Target, an NYN domain-containing protein from Acidobacteriota: MGYLIDGNNLMKTLGVNTRKALLDKLFGLAKLKQVSVVFDGGEENFFPHGSSYKGIKVFYSRNSDADSFIKSFVEGSKERHTLVVVTSDLELASYCRRCGAKTISTKDFSSKLKKLKVEKNEKEDLTVKPEEISQWMRYFGVDEND

Starting antibody Fv: VH: QVQLQESGPGLVAPSQSLSITCTVSGFSLTSYSVNWVRQPPGKGLEWLGMITSGGSTDYNSALKSRLSISKDNSKSQVFLKMNSLHTDDTARYYCAREDWLYFDYWGQGTTLTVSS VL: DIVLTQSPASLSASVGETVTITCRASGNVKIHLAWYQQKQGKSPQLLVYYIDYLDDGVPSRFSGSGSGTQYSLKINSLQPEDFGSYYCQHTFGSPYTFGGGTKLEIK

Predicted structure:
């Protein structure tokens, strides 16, 4: 399945001011895993309703809130056991786990993203290697027994 | 380049069994669920069942006792089997990829006629 | 099982008109409601998902709306390519079900 991200929650943790800035930080992960981001409120700006941005699916809660959107998705999904919900809301995280999904806090998720970006920047003078891709996959849950 | 293509026997006698194969390309069966849908001539769509990326299955309640869905991930194939065919099972049979709980790609379908 | 009742079953309209097709669910499907378009002799194609998200490439004259048990597909300023059949579908839990369909014909 992939990652289902509480977008406003992660924006706050990362200290970014725009939805674009958040999505740009997720681009590398989206090459390896399915990534979706749910934003609170309506479609306001740059990202059309229902579009993908650089391989990231973008959803809006519109007449609801992002928590309710995420709960409804997890509740109905037959794939929920392979889904990872990214949120710092403890009640939402607890609900998603009770439904059978995995969760990660926005703090822990942002730390994993930062580590992978630091490692990629250190290799900027080199050609991309298969080992680099393997490290990325390890950090973001390709091997769930580690 | 996501594609799905159904293949089946075309014509089958009543009481026999059906086997239809959905061959997929452009995506992995370990990452997406696949659904089966049929459409009798001149009628609407009927969901038959599905198989998840992990191999779990779910079926239409009315047809559950006659249906079996399986897959071979290495061959990129999903299989629909239906027992005890009736003339009412005459329909076009589709497979479809499920992405985030909606069917984004459909095969062209294959027609099954159940007739003596 | 959640039953989806579409209305009308058949609708005649002229190019340029605005039409609305409805889908009533026998239970709450939350956000898990999609619309498919099927042109005669073709496979169904995704049109709208999650109530009101348009699939890539779908013209903005299409819009979805609704909540709870009542949902609608609206087509503004009908074009010749819009004639065909329309189906709502839910994917909330088990089993998935389709509405009975709405055939949209040129007047």

The site centred on the target's F59, F69 and F73, flanked by K57 and a loop running from E75 to E79. Numbering is sequential along each chain. Nothing was measured: every structure and effect on binding was computed.

## Light-chain P95G

Light-chain P95, in CDR-L3, made no steady target contact. The P95G variant was predicted to engage the target less strongly than the starting design, the first template. It could not be placed reliably, so contacts offered no explanation, though proline may have braced the loop.

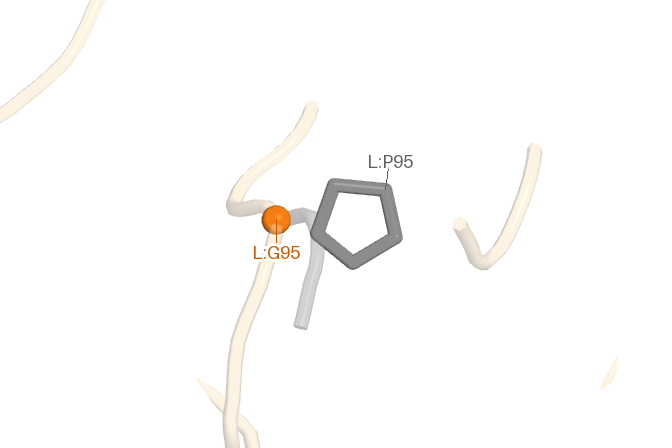
Light-chain P95G, old side chain gray and new orange, with no target residue (blue elsewhere) near enough to draw. Dashes in these pictures mark polar contacts in a single prediction; the text counts only contacts that most of the models share.

## Heavy-chain W100L

Heavy-chain W100, in CDR-H3, lay against the target's M1, S36, K57, F73 and L83. The binding prediction for W100L was a loss. No dependable pose emerged; leucine was probably too small to fill the space of an aromatic ring.

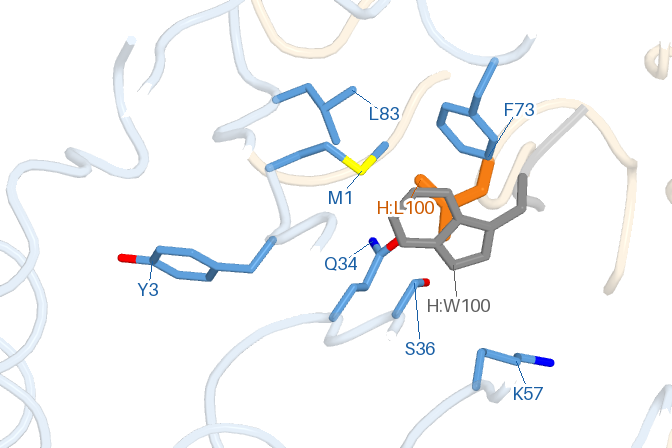
Heavy-chain W100L with target M1, S36, K57, F73 and L83.

## Light-chain Y50F

Light-chain Y50, in CDR-L2, rested on the target's F59, F69 and F73. With Y50F, the modelled binder held the target more firmly, and it became the template. The ring kept all three partners, and light-chain H32 added contact with target G76. This hydrophobic patch apparently had no need of the hydroxyl.

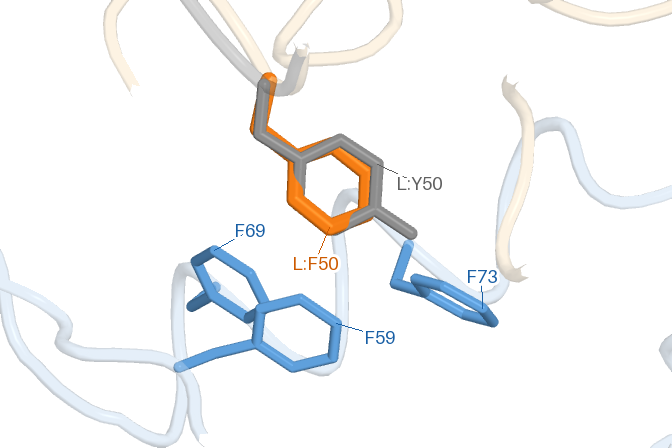
Light-chain Y50F with target F59, F69 and F73.

## Light-chain G93S

The backbone of light-chain G93, in CDR-L3, hydrogen-bonded to target K78 and the backbone of target G76. The predicted affinity of the G93S variant came out far behind the template's. The complex could not be modelled confidently. Such a close approach may depend on glycine's small size or backbone freedom.

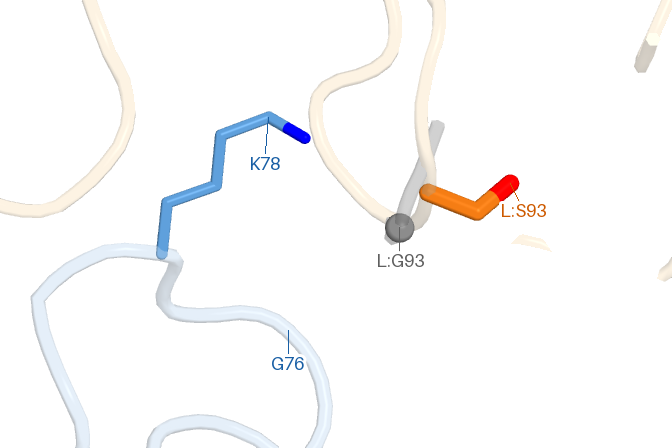
Light-chain G93S with target G76 and K78.

## Light-chain F50Y and S94T

Light-chain F50 sat on the target's three phenylalanines, while light-chain S94, in CDR-L3, only grazed target K78. The variant carrying F50Y and S94T was predicted to engage less strongly than the template.

Tyrosine kept the aromatic contacts, and threonine found no steady partner. Heavy-chain L101 gained target G76, but heavy-chain D58 and light-chain I31 and H32 lost packing against target K78, F73 and G76, respectively. The cost could not be assigned to either replacement alone.

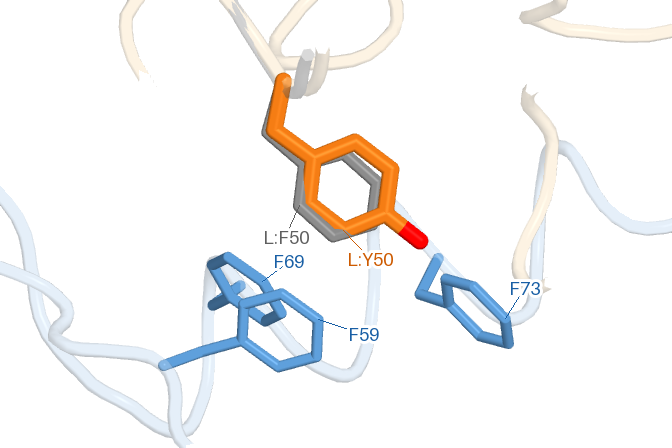
Light-chain F50Y with target F59, F69 and F73.

## Light-chain Y96H

Light-chain Y96, in CDR-L3, leaned on target K78. For Y96H, the computed result was a loss of binding. Histidine made no lasting contact, and the hydrogen bond from light-chain G93 to that lysine disappeared. The larger ring probably helped position the lysine.

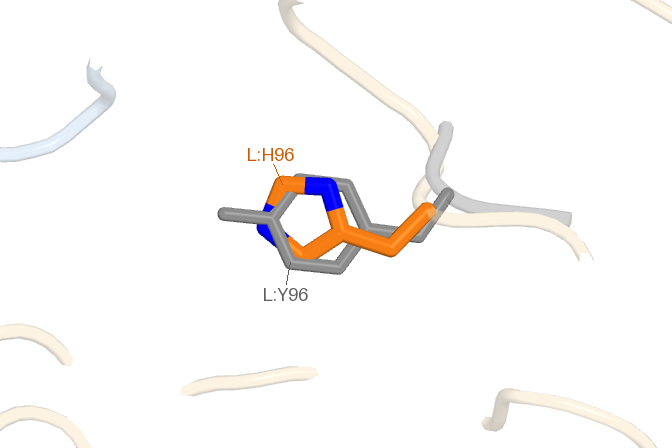
Light-chain Y96H, with the old binder laid onto the new pose and no target residue close enough to draw.

## Light-chain Y49E

Light-chain Y49, a framework residue, brushed the target's G50 and F59. With Y49E, the binder was expected to hold the target less firmly. Glutamate formed a salt bridge with target K57, but heavy-chain Y102 lost its hydrogen bond to that lysine. Heavy-chain T52 also came away from target K78, and light-chain H32 from target F73. The new charge pair seemingly did not repay these losses.

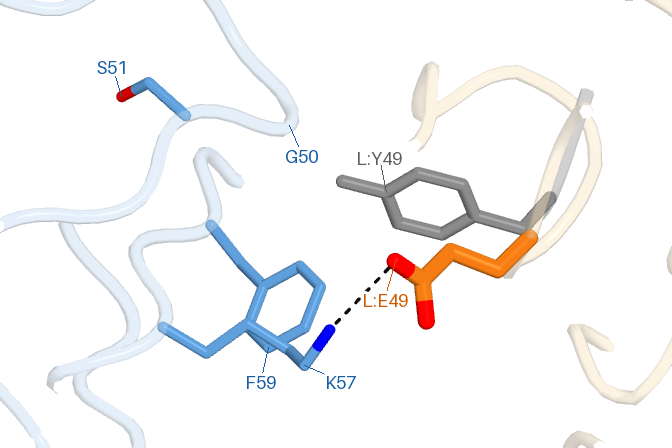
Light-chain Y49E with target G50, S51, K57 and F59.

## Heavy-chain T52L and light-chain H32K

Heavy-chain T52, in CDR-H2, touched target K78 and E79. Light-chain H32, in CDR-L1, met target F73 and G76 and hydrogen-bonded to the backbone of target S72. With T52L and H32K together, predicted affinity came out far ahead, and both entered the template.

Lysine hydrogen-bonded to the target backbone at S72, F73 and E75 and lay against F73 and S77. Its positive charge plausibly suited the carbonyls exposed at this helix end. Leucine kept threonine's partners, perhaps covering their aliphatic stems better. Heavy-chain S33 traded its hydrogen bond to target E79 for packing, heavy-chain W100 reached target V35, and heavy-chain D99 lost its salt bridge to target K57. Neither replacement was tested alone, so the credit belonged to the pair.

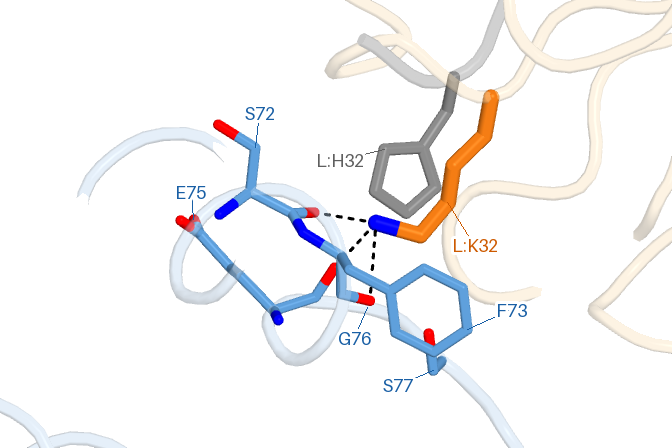
Light-chain H32K with target S72, F73, E75, G76 and S77.

## Light-chain Y49F

Light-chain Y49 now rested against target F59. The Y49F variant was computed to engage less strongly than the template. Phenylalanine touched target G50 and F59, and heavy-chain D99 regained its salt bridge to target K57, so the contacts did not explain the decline.

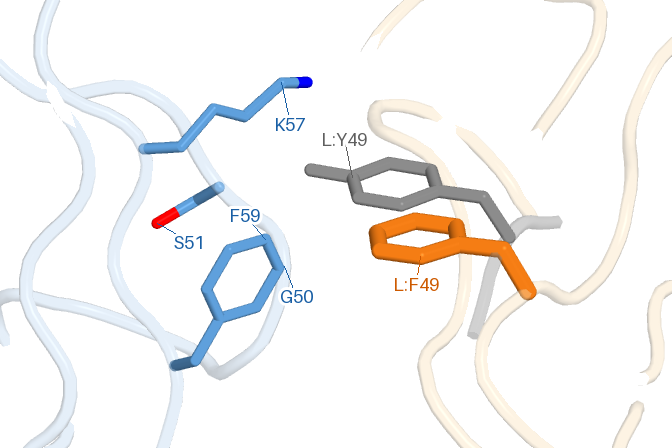
Light-chain Y49F with target G50, S51, K57 and F59.

## Light-chain G93Q

Light-chain G93 still shared a backbone hydrogen bond with target G76. The prediction for G93Q was a loss of binding. Glutamine had no stable contact, neighbouring light-chain F92 left target E75 and G76, and light-chain K32 swapped packing on target S77 for a hydrogen bond. As with serine, a side chain here seemed to spoil the fit between the loops.

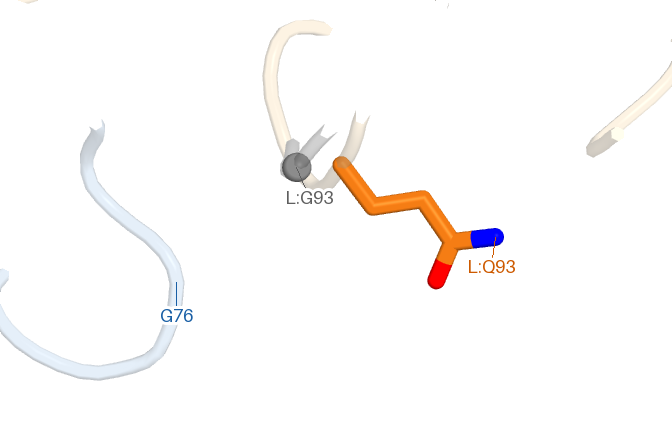
Light-chain G93Q with target G76.

## Light-chain I31A and D52N

Light-chain I31, in CDR-L1, covered target F69, S72 and F73, and light-chain D52, in CDR-L2, formed a salt bridge with target R62. With I31A and D52N, the modelled binder held the target less firmly.

Alanine only skimmed target S72, and asparagine hydrogen-bonded to target R62 through its own backbone. Reduced hydrophobic cover, the missing charge pair or both probably outweighed gains elsewhere, such as light-chain Y53 reaching target F69.

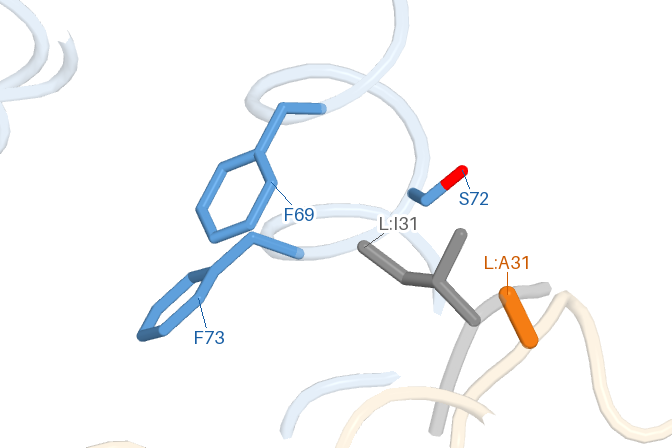
Light-chain I31A with target F69, S72 and F73.

## Light-chain F50Y

In this template, light-chain F50 contacted target F59 and F73. The predicted affinity of the F50Y variant came out about even, and phenylalanine stayed. Tyrosine touched both residues and target F69 as well. Phenylalanine's earlier advantage therefore seemed to depend on the surrounding interface.

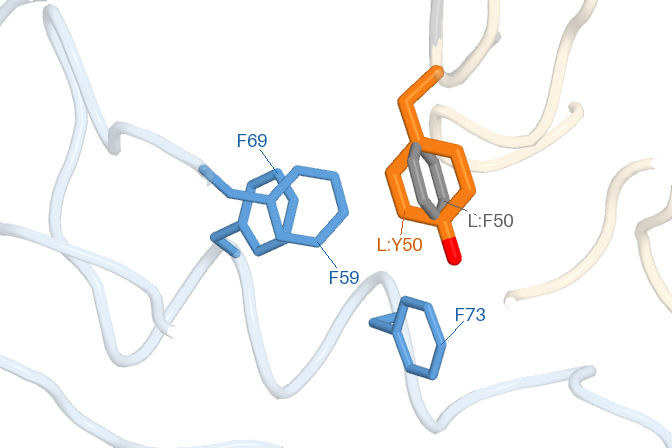
Light-chain F50Y beside target F59, F69 and F73.

## Heavy-chain L52V

Heavy-chain L52 lay across target K78 and E79. The L52V variant was predicted to engage less strongly than the template. Valine kept both partners, and heavy-chain S33 recovered its hydrogen bond to target E79, leaving no obvious cause. Short and beta-branched like the original threonine, valine may have fitted less snugly.

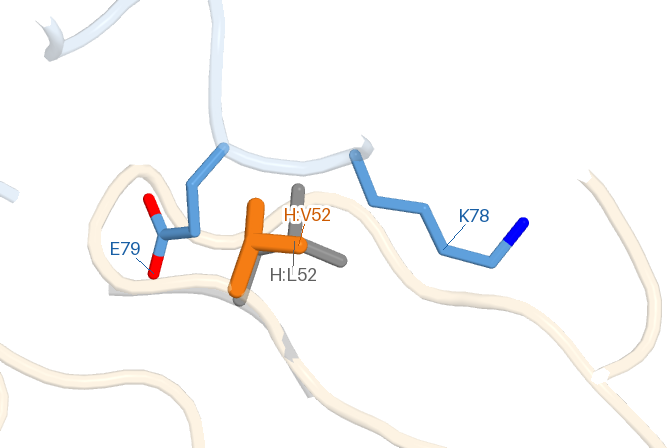
Heavy-chain L52V with target K78 and E79.

## Heavy-chain W100Y

Heavy-chain W100 now occupied a pocket lined by target M1 to L4, Q34 to S36, K57, F73 and L83. The binding prediction for W100Y was a gain, and the replacement was kept.

Tyrosine nestled against target G2, Q34, F73, E79 and L83, hydrogen-bonding to the backbones of G2 and T82 and to the T82 side chain. Heavy-chain L101 exchanged target S77 for K57 and F59, and light-chain L54 gained a backbone hydrogen bond with target S51. Unlike leucine, tyrosine probably preserved enough bulk while satisfying the pocket's polar groups.

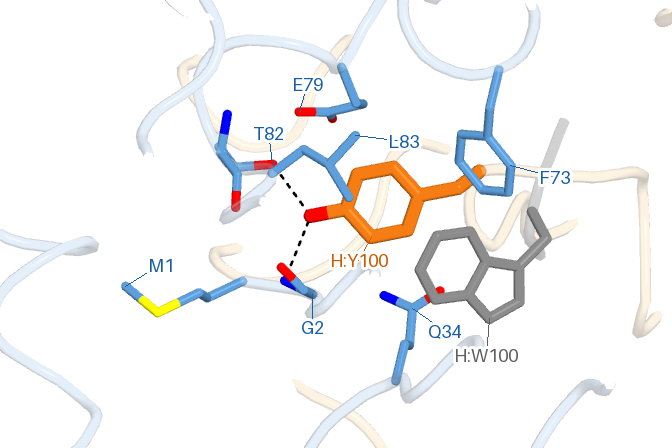
Heavy-chain W100Y with target G2, Q34, F73, E79, T82 and L83.

## What the predictions favored

The best design carried heavy-chain T52L and W100Y with light-chain H32K and Y50F. Its interface was modelled confidently, and its predicted binding was far better than at the start.

Final Fv: VH: QVQLQESGPGLVAPSQSLSITCTVSGFSLTSYSVNWVRQPPGKGLEWLGMILSGGSTDYNSALKSRLSISKDNSKSQVFLKMNSLHTDDTARYYCAREDYLYFDYWGQGTTLTVSS VL: DIVLTQSPASLSASVGETVTITCRASGNVKIKLAWYQQKQGKSPQLLVYFIDYLDDGVPSRFSGSGSGTQYSLKINSLQPEDFGSYYCQHTFGSPYTFGGGTKLEIK

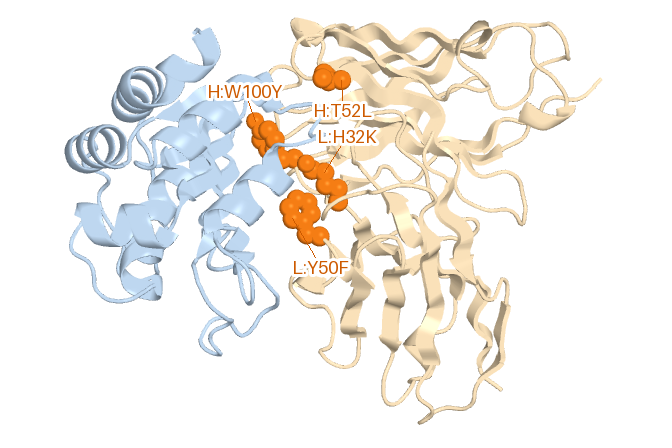
The final complex, target pale blue and binder pale orange, with side chains that differ from the start as orange spheres.

The predictions favored an aromatic ring able to hydrogen-bond at heavy-chain 100, in the pocket by target G2 and T82. On the target's phenylalanine patch they favored a ring at light-chain 50, where phenylalanine matched or beat tyrosine. They also favored, as a pair, lysine at light-chain 32 against the target's helix end and leucine at heavy-chain 52 over target K78 and E79.

Light-chain Y49, G93, P95 and Y96 were best left alone, as was the combination of I31 and D52. The changes to avoid were a side chain at light-chain 93, leucine at heavy-chain 100 and valine at heavy-chain 52. Even a new salt bridge, from glutamate at light-chain 49, came with weaker predicted binding when existing contacts were lost alongside it.